# Shaping a minibinder for phosphoethanolamine N-methyltransferase

The target is a eukaryotic phosphoethanolamine N-methyltransferase.

Target sequence: MFQRIMSWLKPGGKLLITDYARSDSEPTPAFAAYIAQRGYDLRPIKAYGRLLEEAGFVDVVAEDRTEQFIDCLDSELSRVEADKAAFVERFGEPGYSAVVDGWNDKLARARAGEQRWGLFVATKPLQ

Starting minibinder: MSFFKSFKKFFFKIESNSKDVFEKIDELYKEYNIPDTKFLDEKERKVIQEAAEKGEQLVIIHFDLFD

Backbone model:
């Protein structure tokens, strides 16, 4: 992925990414199963930043934004729950249940500290 | 973290002057139903603003937090 992004940039170009991440701790069995089921390749925030550096990016910023992620997802979940009838009309009852259950599970993992959300900024070197 | 690991990716390449860069970002975020830019604080906004003022390329990738 990062080598492909590097090929899209001119020297001095900037990259900004927001992405899923994980804590530095070994995943619990349940979280490991979830990661495998989703086909995710999750890394700790700092390890993600090191991969950007190893790909040749400079001025790399790697920051944890899990609190903002929780606020955003929780706000959207509340909005969906408050207008269930409209959501069910558009996506069906099974669709509503899948979203609500899945997002509640994601919030629980994020609040427990296992599932993280990262913000990354990087620059393609001039030379 | 590969393109196959996320349900949706929102991918922007911006080569515009500083005057309209955030207007263009806001239009893209609205088009793709991306949540408010709460993730971007003043430091990141300054990075975006400076890139636009210099005419530097900016690639923005948001993985789908709703995935």
């Amino acid at each position: 992925m990062f080598q492909r992004i590097m090929s899209w940039l001119k020297p001095g170009g900037k990259l900004l990414i927001t992405d899923y991440a994980r804590s530095d701790s070994e995943p619990t069995p349940a979280f490991a199963a979830y990661i495998a089921q989703r086909g995710y390749d999750l890394r700790p925030i700092k390890a993600y930043g090191r991969l950007l550096e190893e790909a040749g990016f400079v001025d790399v910023v790697a920051e944890d934004r899990t609190e903002q992620f929780i606020d955003c997802l929780d706000s959207e979940l509340s909005r969906v729950e408050a207008d269930k009838a409209a959501f069910v009309e558009r996506f069906g009852e099974p669709g509503y249940s899948a979203v609500v259950d899945g997002w509640n599970d994601k919030l629980a993992r994020a609040r427990a500290g296992e599932q993280r959300w990262g913000l990354f900024v990087a620059t393609k070197p001039l030379q | 973290m590969s393109f196959f690991k996320s349900f949706k990716k929102f991918f922007f390449k911006i080569e515009s002057n500083s005057k309209d860069v955030f207007e263009k970002i806001d239009e893209l975020y609205k088009e793709y139903n991306i949540p408010d830019t709460k993730f971007l604080d003043e430091k990141e906004r300054k990075v975006i603003q400076e890139a636009a003022e210099k005419g530097e390329q900016l690639v923005i990738i948001h993985f789908d937090l709703f995935d």

Every structure and binding outcome here comes from computation, not from experiment.

## The pairing strand and the loop leading into it

Trial 1 changes binder Val59 to Ile, and its predicted effect is to leave binding as it is. Either residue pairs its backbone with target Lys14 and Leu16 and rests against target Leu9 and Leu15. The larger Ile also reaches target Trp8, while binder Phe39 loses target Trp117. The starting design remains the template, the best design so far, on which each trial builds.

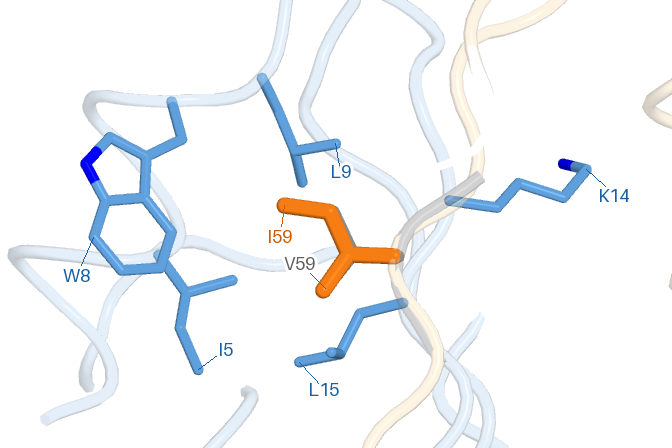
Binder Val59 (gray) to Ile (orange), with target Ile5, Trp8, Leu9, Lys14 and Leu15 in blue. Throughout, dashed lines are the polar contacts of just the one model drawn; the description keeps to bonds found in a majority of the models.

With binder Phe3 to Tyr, Gln57 to Tyr and Leu58 to Gln applied in trial 2, predicted binding is greatly reduced. In the template, Gln57 hydrogen-bonds to the backbone of target Lys10, Leu58 leans on target Lys14, and Phe3 makes no lasting contact. The variant cannot be placed reliably, so the cause is unresolved.

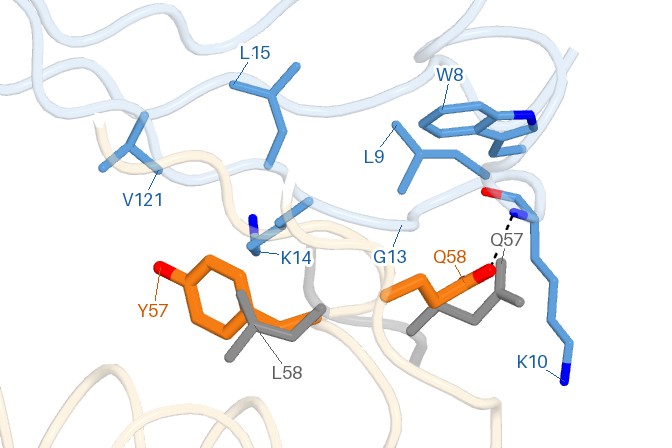
Binder Gln57 to Tyr and Leu58 to Gln, near target Leu9, Lys10 and Lys14.

Trial 3, binder Glu56 to Gln, Gln57 to Leu and Leu58 to Arg, is a large computed regression. No dependable complex emerges, but charge may contribute: the mutations remove Glu56's salt bridge to target Lys14 and put a positive Arg where Leu58 touched that lysine.

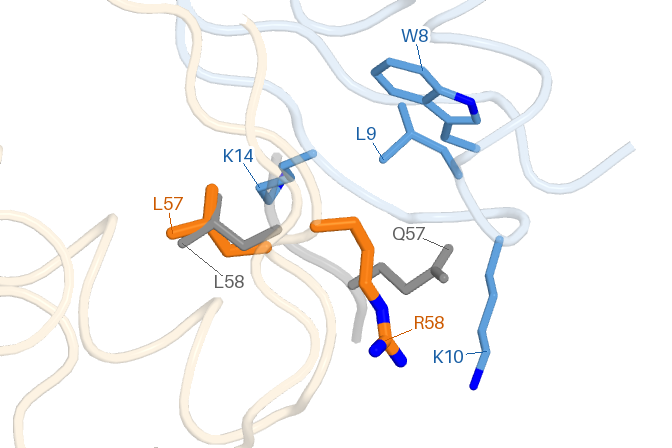
Binder Gln57 to Leu and Leu58 to Arg, with target Trp8, Leu9, Lys10 and Lys14.

In trial 4, the expectation is that binder Asp41 to Asn, Val47 to Ile and Gln57 to His weaken binding severely. Asn gives up the charge that paired with target Arg65, and His may not reproduce Gln57's hydrogen bond. Without a trustworthy structure, both explanations are conjecture.

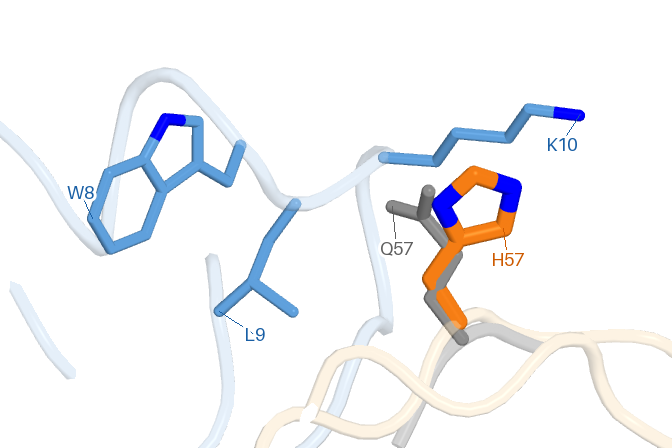
Binder Gln57 to His, beside target Trp8, Leu9 and Lys10.

## The tail against the target's helices

Trial 5 makes only binder Leu65 to Ile, and what that does to modelled binding is weaken it. Leu65 nestles among target Phe69, Cys72, Leu73 and Trp117. Ile branches closer to the backbone, but the variant's placement is too uncertain to show whether that matters.

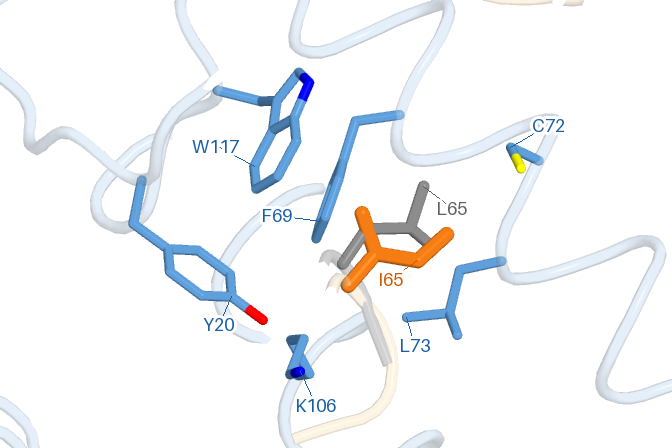
Binder Leu65 to Ile, among target Phe69, Cys72, Leu73 and Trp117.

When trial 6 combines binder Leu65 to Ile with Lys5 to Glu and Leu58 to Val, predicted binding is maintained. Ile65 keeps Leu's contacts except target Leu73, Val58 only grazes target Lys14, and position 5 still has no regular partner. The contacts do not explain why Ile fares better in this company. The template stays.

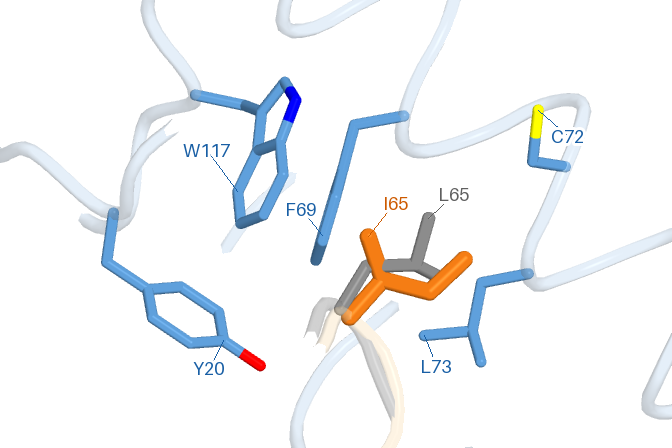
Binder Leu65 to Ile, with target Tyr20, Phe69, Cys72, Leu73 and Trp117.

## The sheet face and its flanks

Trial 7, binder Lys9 to Phe, Phe11 to Ser and Ile61 to Ala, is a computed improvement on the template. Phe9 finds target Met1, where Lys had no steady partner. Ser11 all but lets go of target Trp8, and Ala61 keeps its backbone pairing but loses target Ile5 and Leu15. Binder Val59 now reaches target Ile5, and binder Phe63 trades target Met1 and Ile17 for Tyr20 and Tyr40. This repacking may outweigh the losses, and all three mutations enter the template.

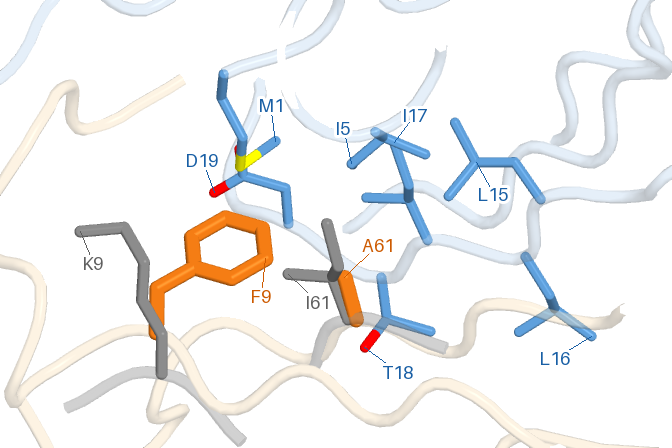
Binder Ile61 to Ala and Lys9 to Phe, with target Met1, Ile5 and Leu15 through Asp19.

For trial 8, the forecast is that binder Pro35 to Asp, Glu44 to Arg and Phe66 to Val weaken binding sharply. The template sets Pro35 on target Cys72, bridges Glu44 to target Arg65, and lays Phe66 against target Leu73, Glu76 and Trp103. With all these sites altered and no credible complex, no single mutation can be blamed.

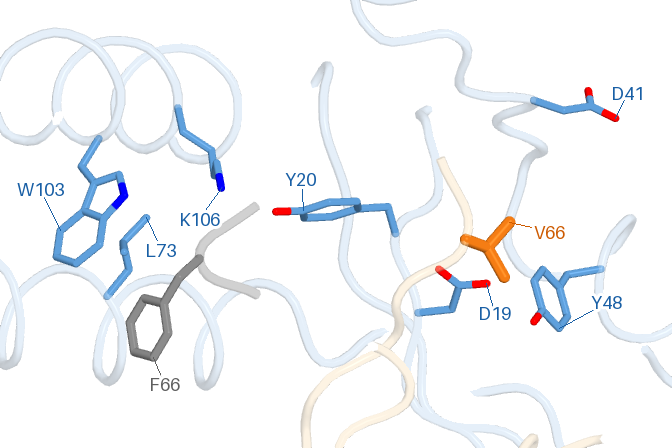
Binder Phe66 to Val, overlaid on the template's pose near target Leu73, Trp103 and Lys106.

What binder Ser11 to Tyr does in trial 9 is strengthen predicted binding. Ser hardly reached target Trp8, whereas Tyr lies against both Trp8 and Ile5 of that helix, and binder Phe4 joins it on the tryptophan. A broad ring plausibly covers this hydrophobic surface better than a small polar group. Tyr11 is carried forward.

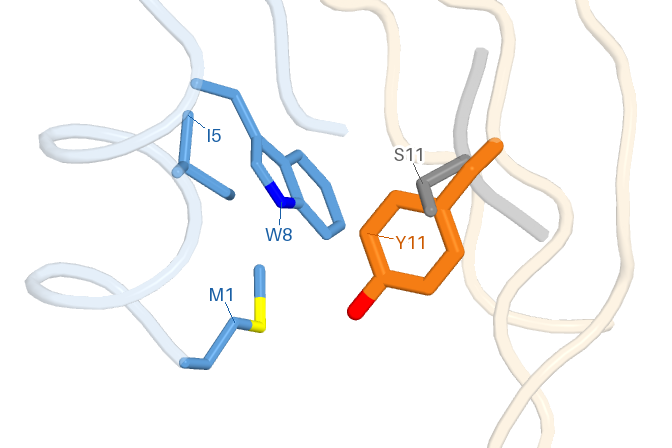
Binder Ser11 to Tyr, facing target Met1, Ile5 and Trp8.

## The loops at either end of the strand

With binder Asn33 to Lys, Glu44 to Leu and Leu65 to Gln in trial 10, modelled binding falls steeply. Lys33 turns a hydrogen bond with target Glu76 into a salt bridge but sits near positive target Arg79. Leu44 forfeits the bridge to target Arg65, and Gln65 loses target Leu73. The binder also shifts, taking its Phe4 and Tyr11 off target Trp8, so the cost may be spread widely.

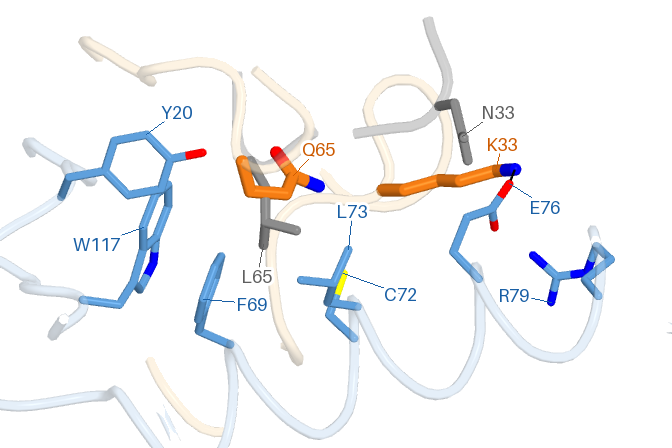
Binder Leu65 to Gln and Asn33 to Lys, with target Phe69, Cys72, Glu76, Arg79 and Trp117.

Trial 11, binder Ala61 to Ile, Phe66 to Asp and Asp67 to Glu, is a major predicted step back, with no reliable structure. Asp66 would bring charge to the spot where a ring met target Leu73 and Trp103. The longer Glu67 might also disturb Asp67's polar links to target Arg38 and Tyr40.

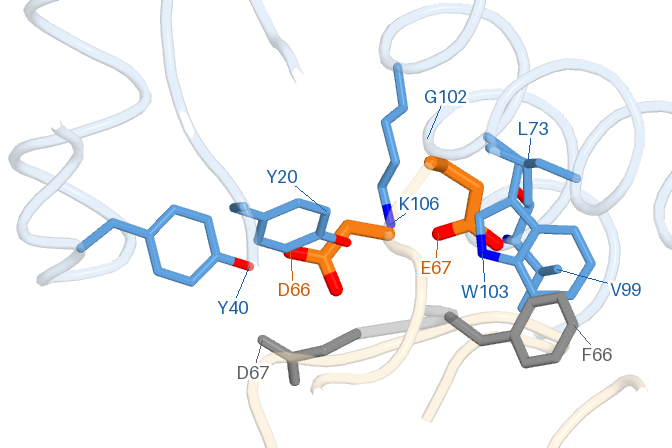
Binder Asp67 to Glu and Phe66 to Asp, overlaid on the template's pose near target Tyr20, Tyr40, Trp103 and Lys106.

Trial 12 changes only binder Gln57 to Tyr, which is expected to weaken binding greatly. Tyr still touches target Leu9 and Lys10 and pairs with target Lys14, but the hydrogen bond to the Lys10 backbone disappears and the binder shifts. The Gln amide probably helps fix this end of the strand, which would also fit the earlier losses involving Tyr, Leu and His here.

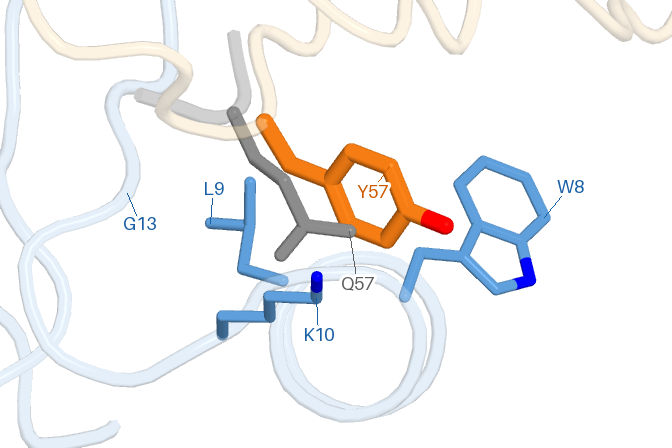
Binder Gln57 to Tyr, with target Trp8, Leu9, Lys10 and Gly13.

In trial 13, the computed effect of binder Val47 to Ile, Phe63 to Arg and Phe66 to Tyr is to strengthen binding. Val47 only brushed target Lys14, while Ile settles on target Val121. Arg63 keeps Phe's packing against target Asp19, Tyr20 and Trp117 and adds a salt bridge to Asp19, as suits a long chain with a charged tip. Tyr66 stays on target Trp103 and exchanges target Leu73 and Glu76 for Val99. The credit cannot be divided, and all three join the template.

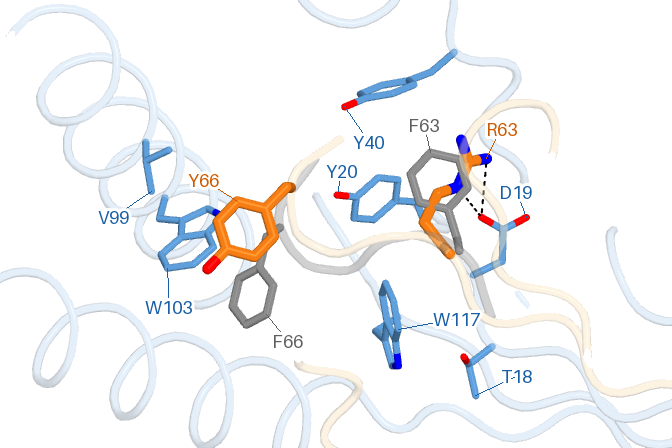
Binder Phe63 to Arg and Phe66 to Tyr, with target Asp19, Tyr20, Val99, Trp103 and Trp117.

## The binder's second helix and the periphery

With binder Tyr11 to Leu, Glu44 to Ala and Leu58 to Glu in trial 14, predicted binding is much reduced. Leu11 still meets target Trp8, but Ala44 loses the bridge to target Arg65 and scarcely reaches target Leu16 and Leu119. Glu58 gives up Leu's close fit against target Lys14 and Leu15. Thinner packing across the target's sheet is a plausible cause.

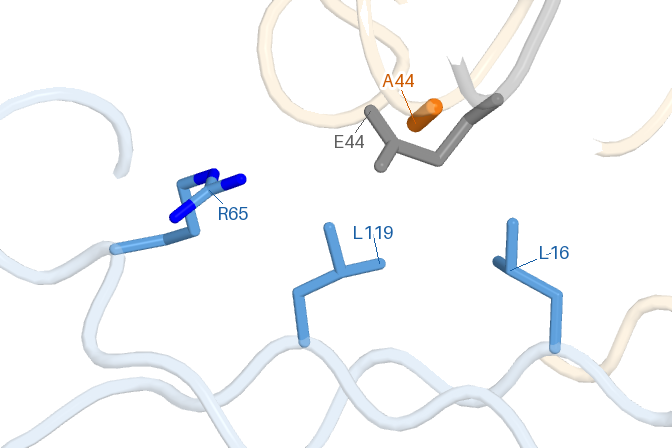
Binder Glu44 to Ala, with target Leu16, Arg65 and Leu119.

Trial 15, binder Phe4 to Leu, Glu44 to Arg and Leu65 to Thr, shows no real computed change from the template and is not kept. Leu4 holds on to target Trp8, and Thr65 retains target Trp117 but loses Phe69. Arg44 sacrifices the bridge to target Arg65, so that bridge appears dispensable here. New contacts, including a hydrogen bond from binder Lys13 to the target Trp8 backbone, may compensate.

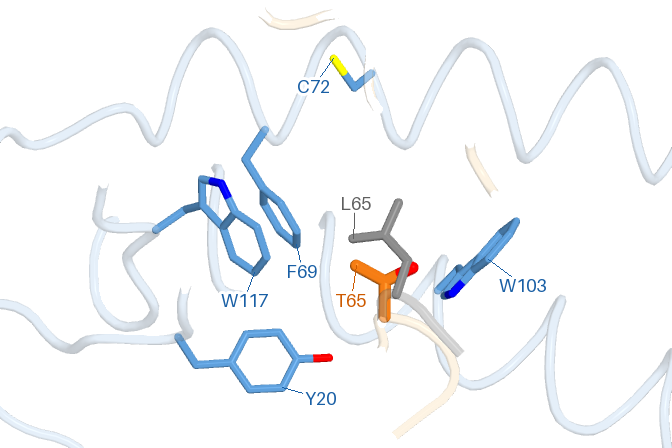
Binder Leu65 to Thr, with target Phe69, Cys72, Trp103 and Trp117.

For trial 16, the prediction is that binder Phe10 to Tyr leaves binding unchanged. Neither ring engages the target consistently. Side chains alternate sides along a strand, so position 10 probably faces away while 9 and 11 face the target. The template keeps Phe.

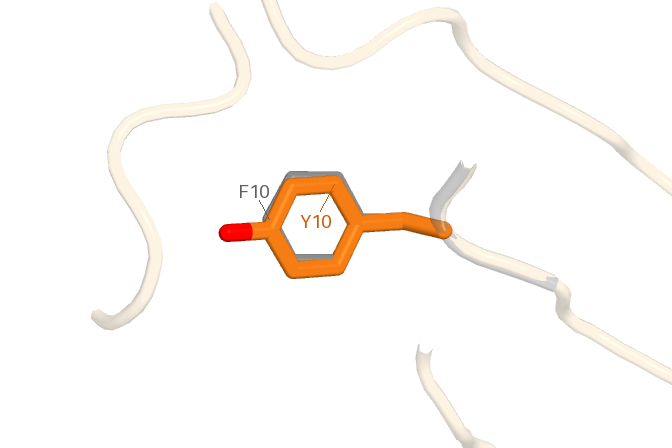
Binder Phe10 to Tyr, with no target residue near enough to draw.

What binder Lys38 to Thr, Leu58 to Val and Asp64 to Asn do in trial 17 is leave modelled binding about level. Position 38 swaps target Cys72 and Ser75 for Leu16 and Thr18, Val58 only skims target Lys14, and position 64 stays marginal beside target Tyr20. Gains and losses may cancel, and none of these mutations is adopted.

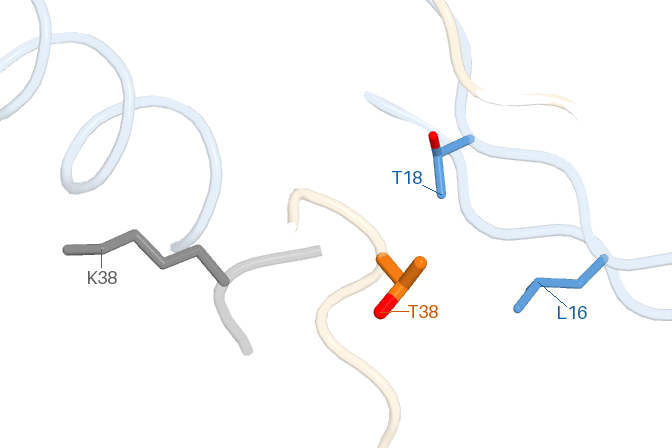
Binder Lys38 to Thr near target Leu16 and Thr18, with the old binder overlaid on the new pose.

## The whole interface

The best design is the one from trial 13, predicted to bind far better than the start. Its net mutations are Lys9 to Phe, Phe11 to Tyr, Val47 to Ile, Ile61 to Ala, Phe63 to Arg and Phe66 to Tyr.

Final sequence: MSFFKSFKFFYFKIESNSKDVFEKIDELYKEYNIPDTKFLDEKERKIIQEAAEKGEQLVIAHRDLYD

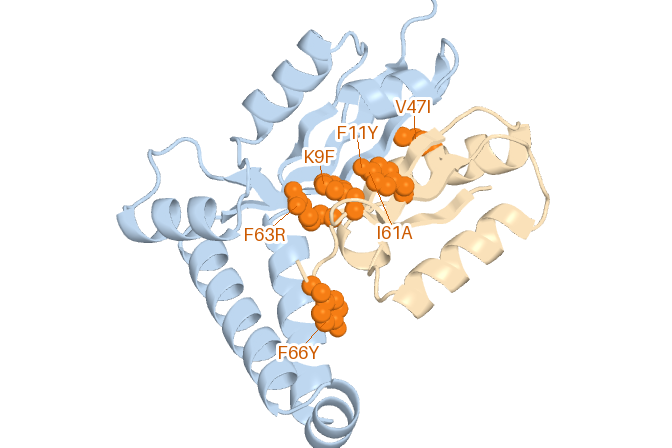
The final complex, with the target pale blue, the binder pale orange and side chains that differ from the start as orange spheres.

The predictions favor a binder that extends the target's sheet, pairing the backbone of binder positions 57, 59, 61 and 63 with target Lys14, Leu16 and Thr18. Single mutations give the clearest support to binder Gln57, whose amide reaches the target Lys10 backbone, and to Tyr over Ser at binder position 11, against target Trp8. Either Val or Ile serves at binder position 59.

Other preferences come from grouped mutations and are less certain. In the binder, they are Phe9 on target Met1 together with a small Ala61, Ile47 on target Val121, Arg63 beside target Asp19, and an aromatic ring at 66 on target Trp103. Every template also keeps binder Asp67 for target Arg38.

Above all, the predictions argue against replacing binder Gln57. Small or charged residues at binder position 66, and polar or charged ones at 58, appear only in combinations that fare far worse. Binder Glu44 and Leu65 depend more on context: each can be replaced without predicted loss in some combinations, but no variant that changes either improves on its template.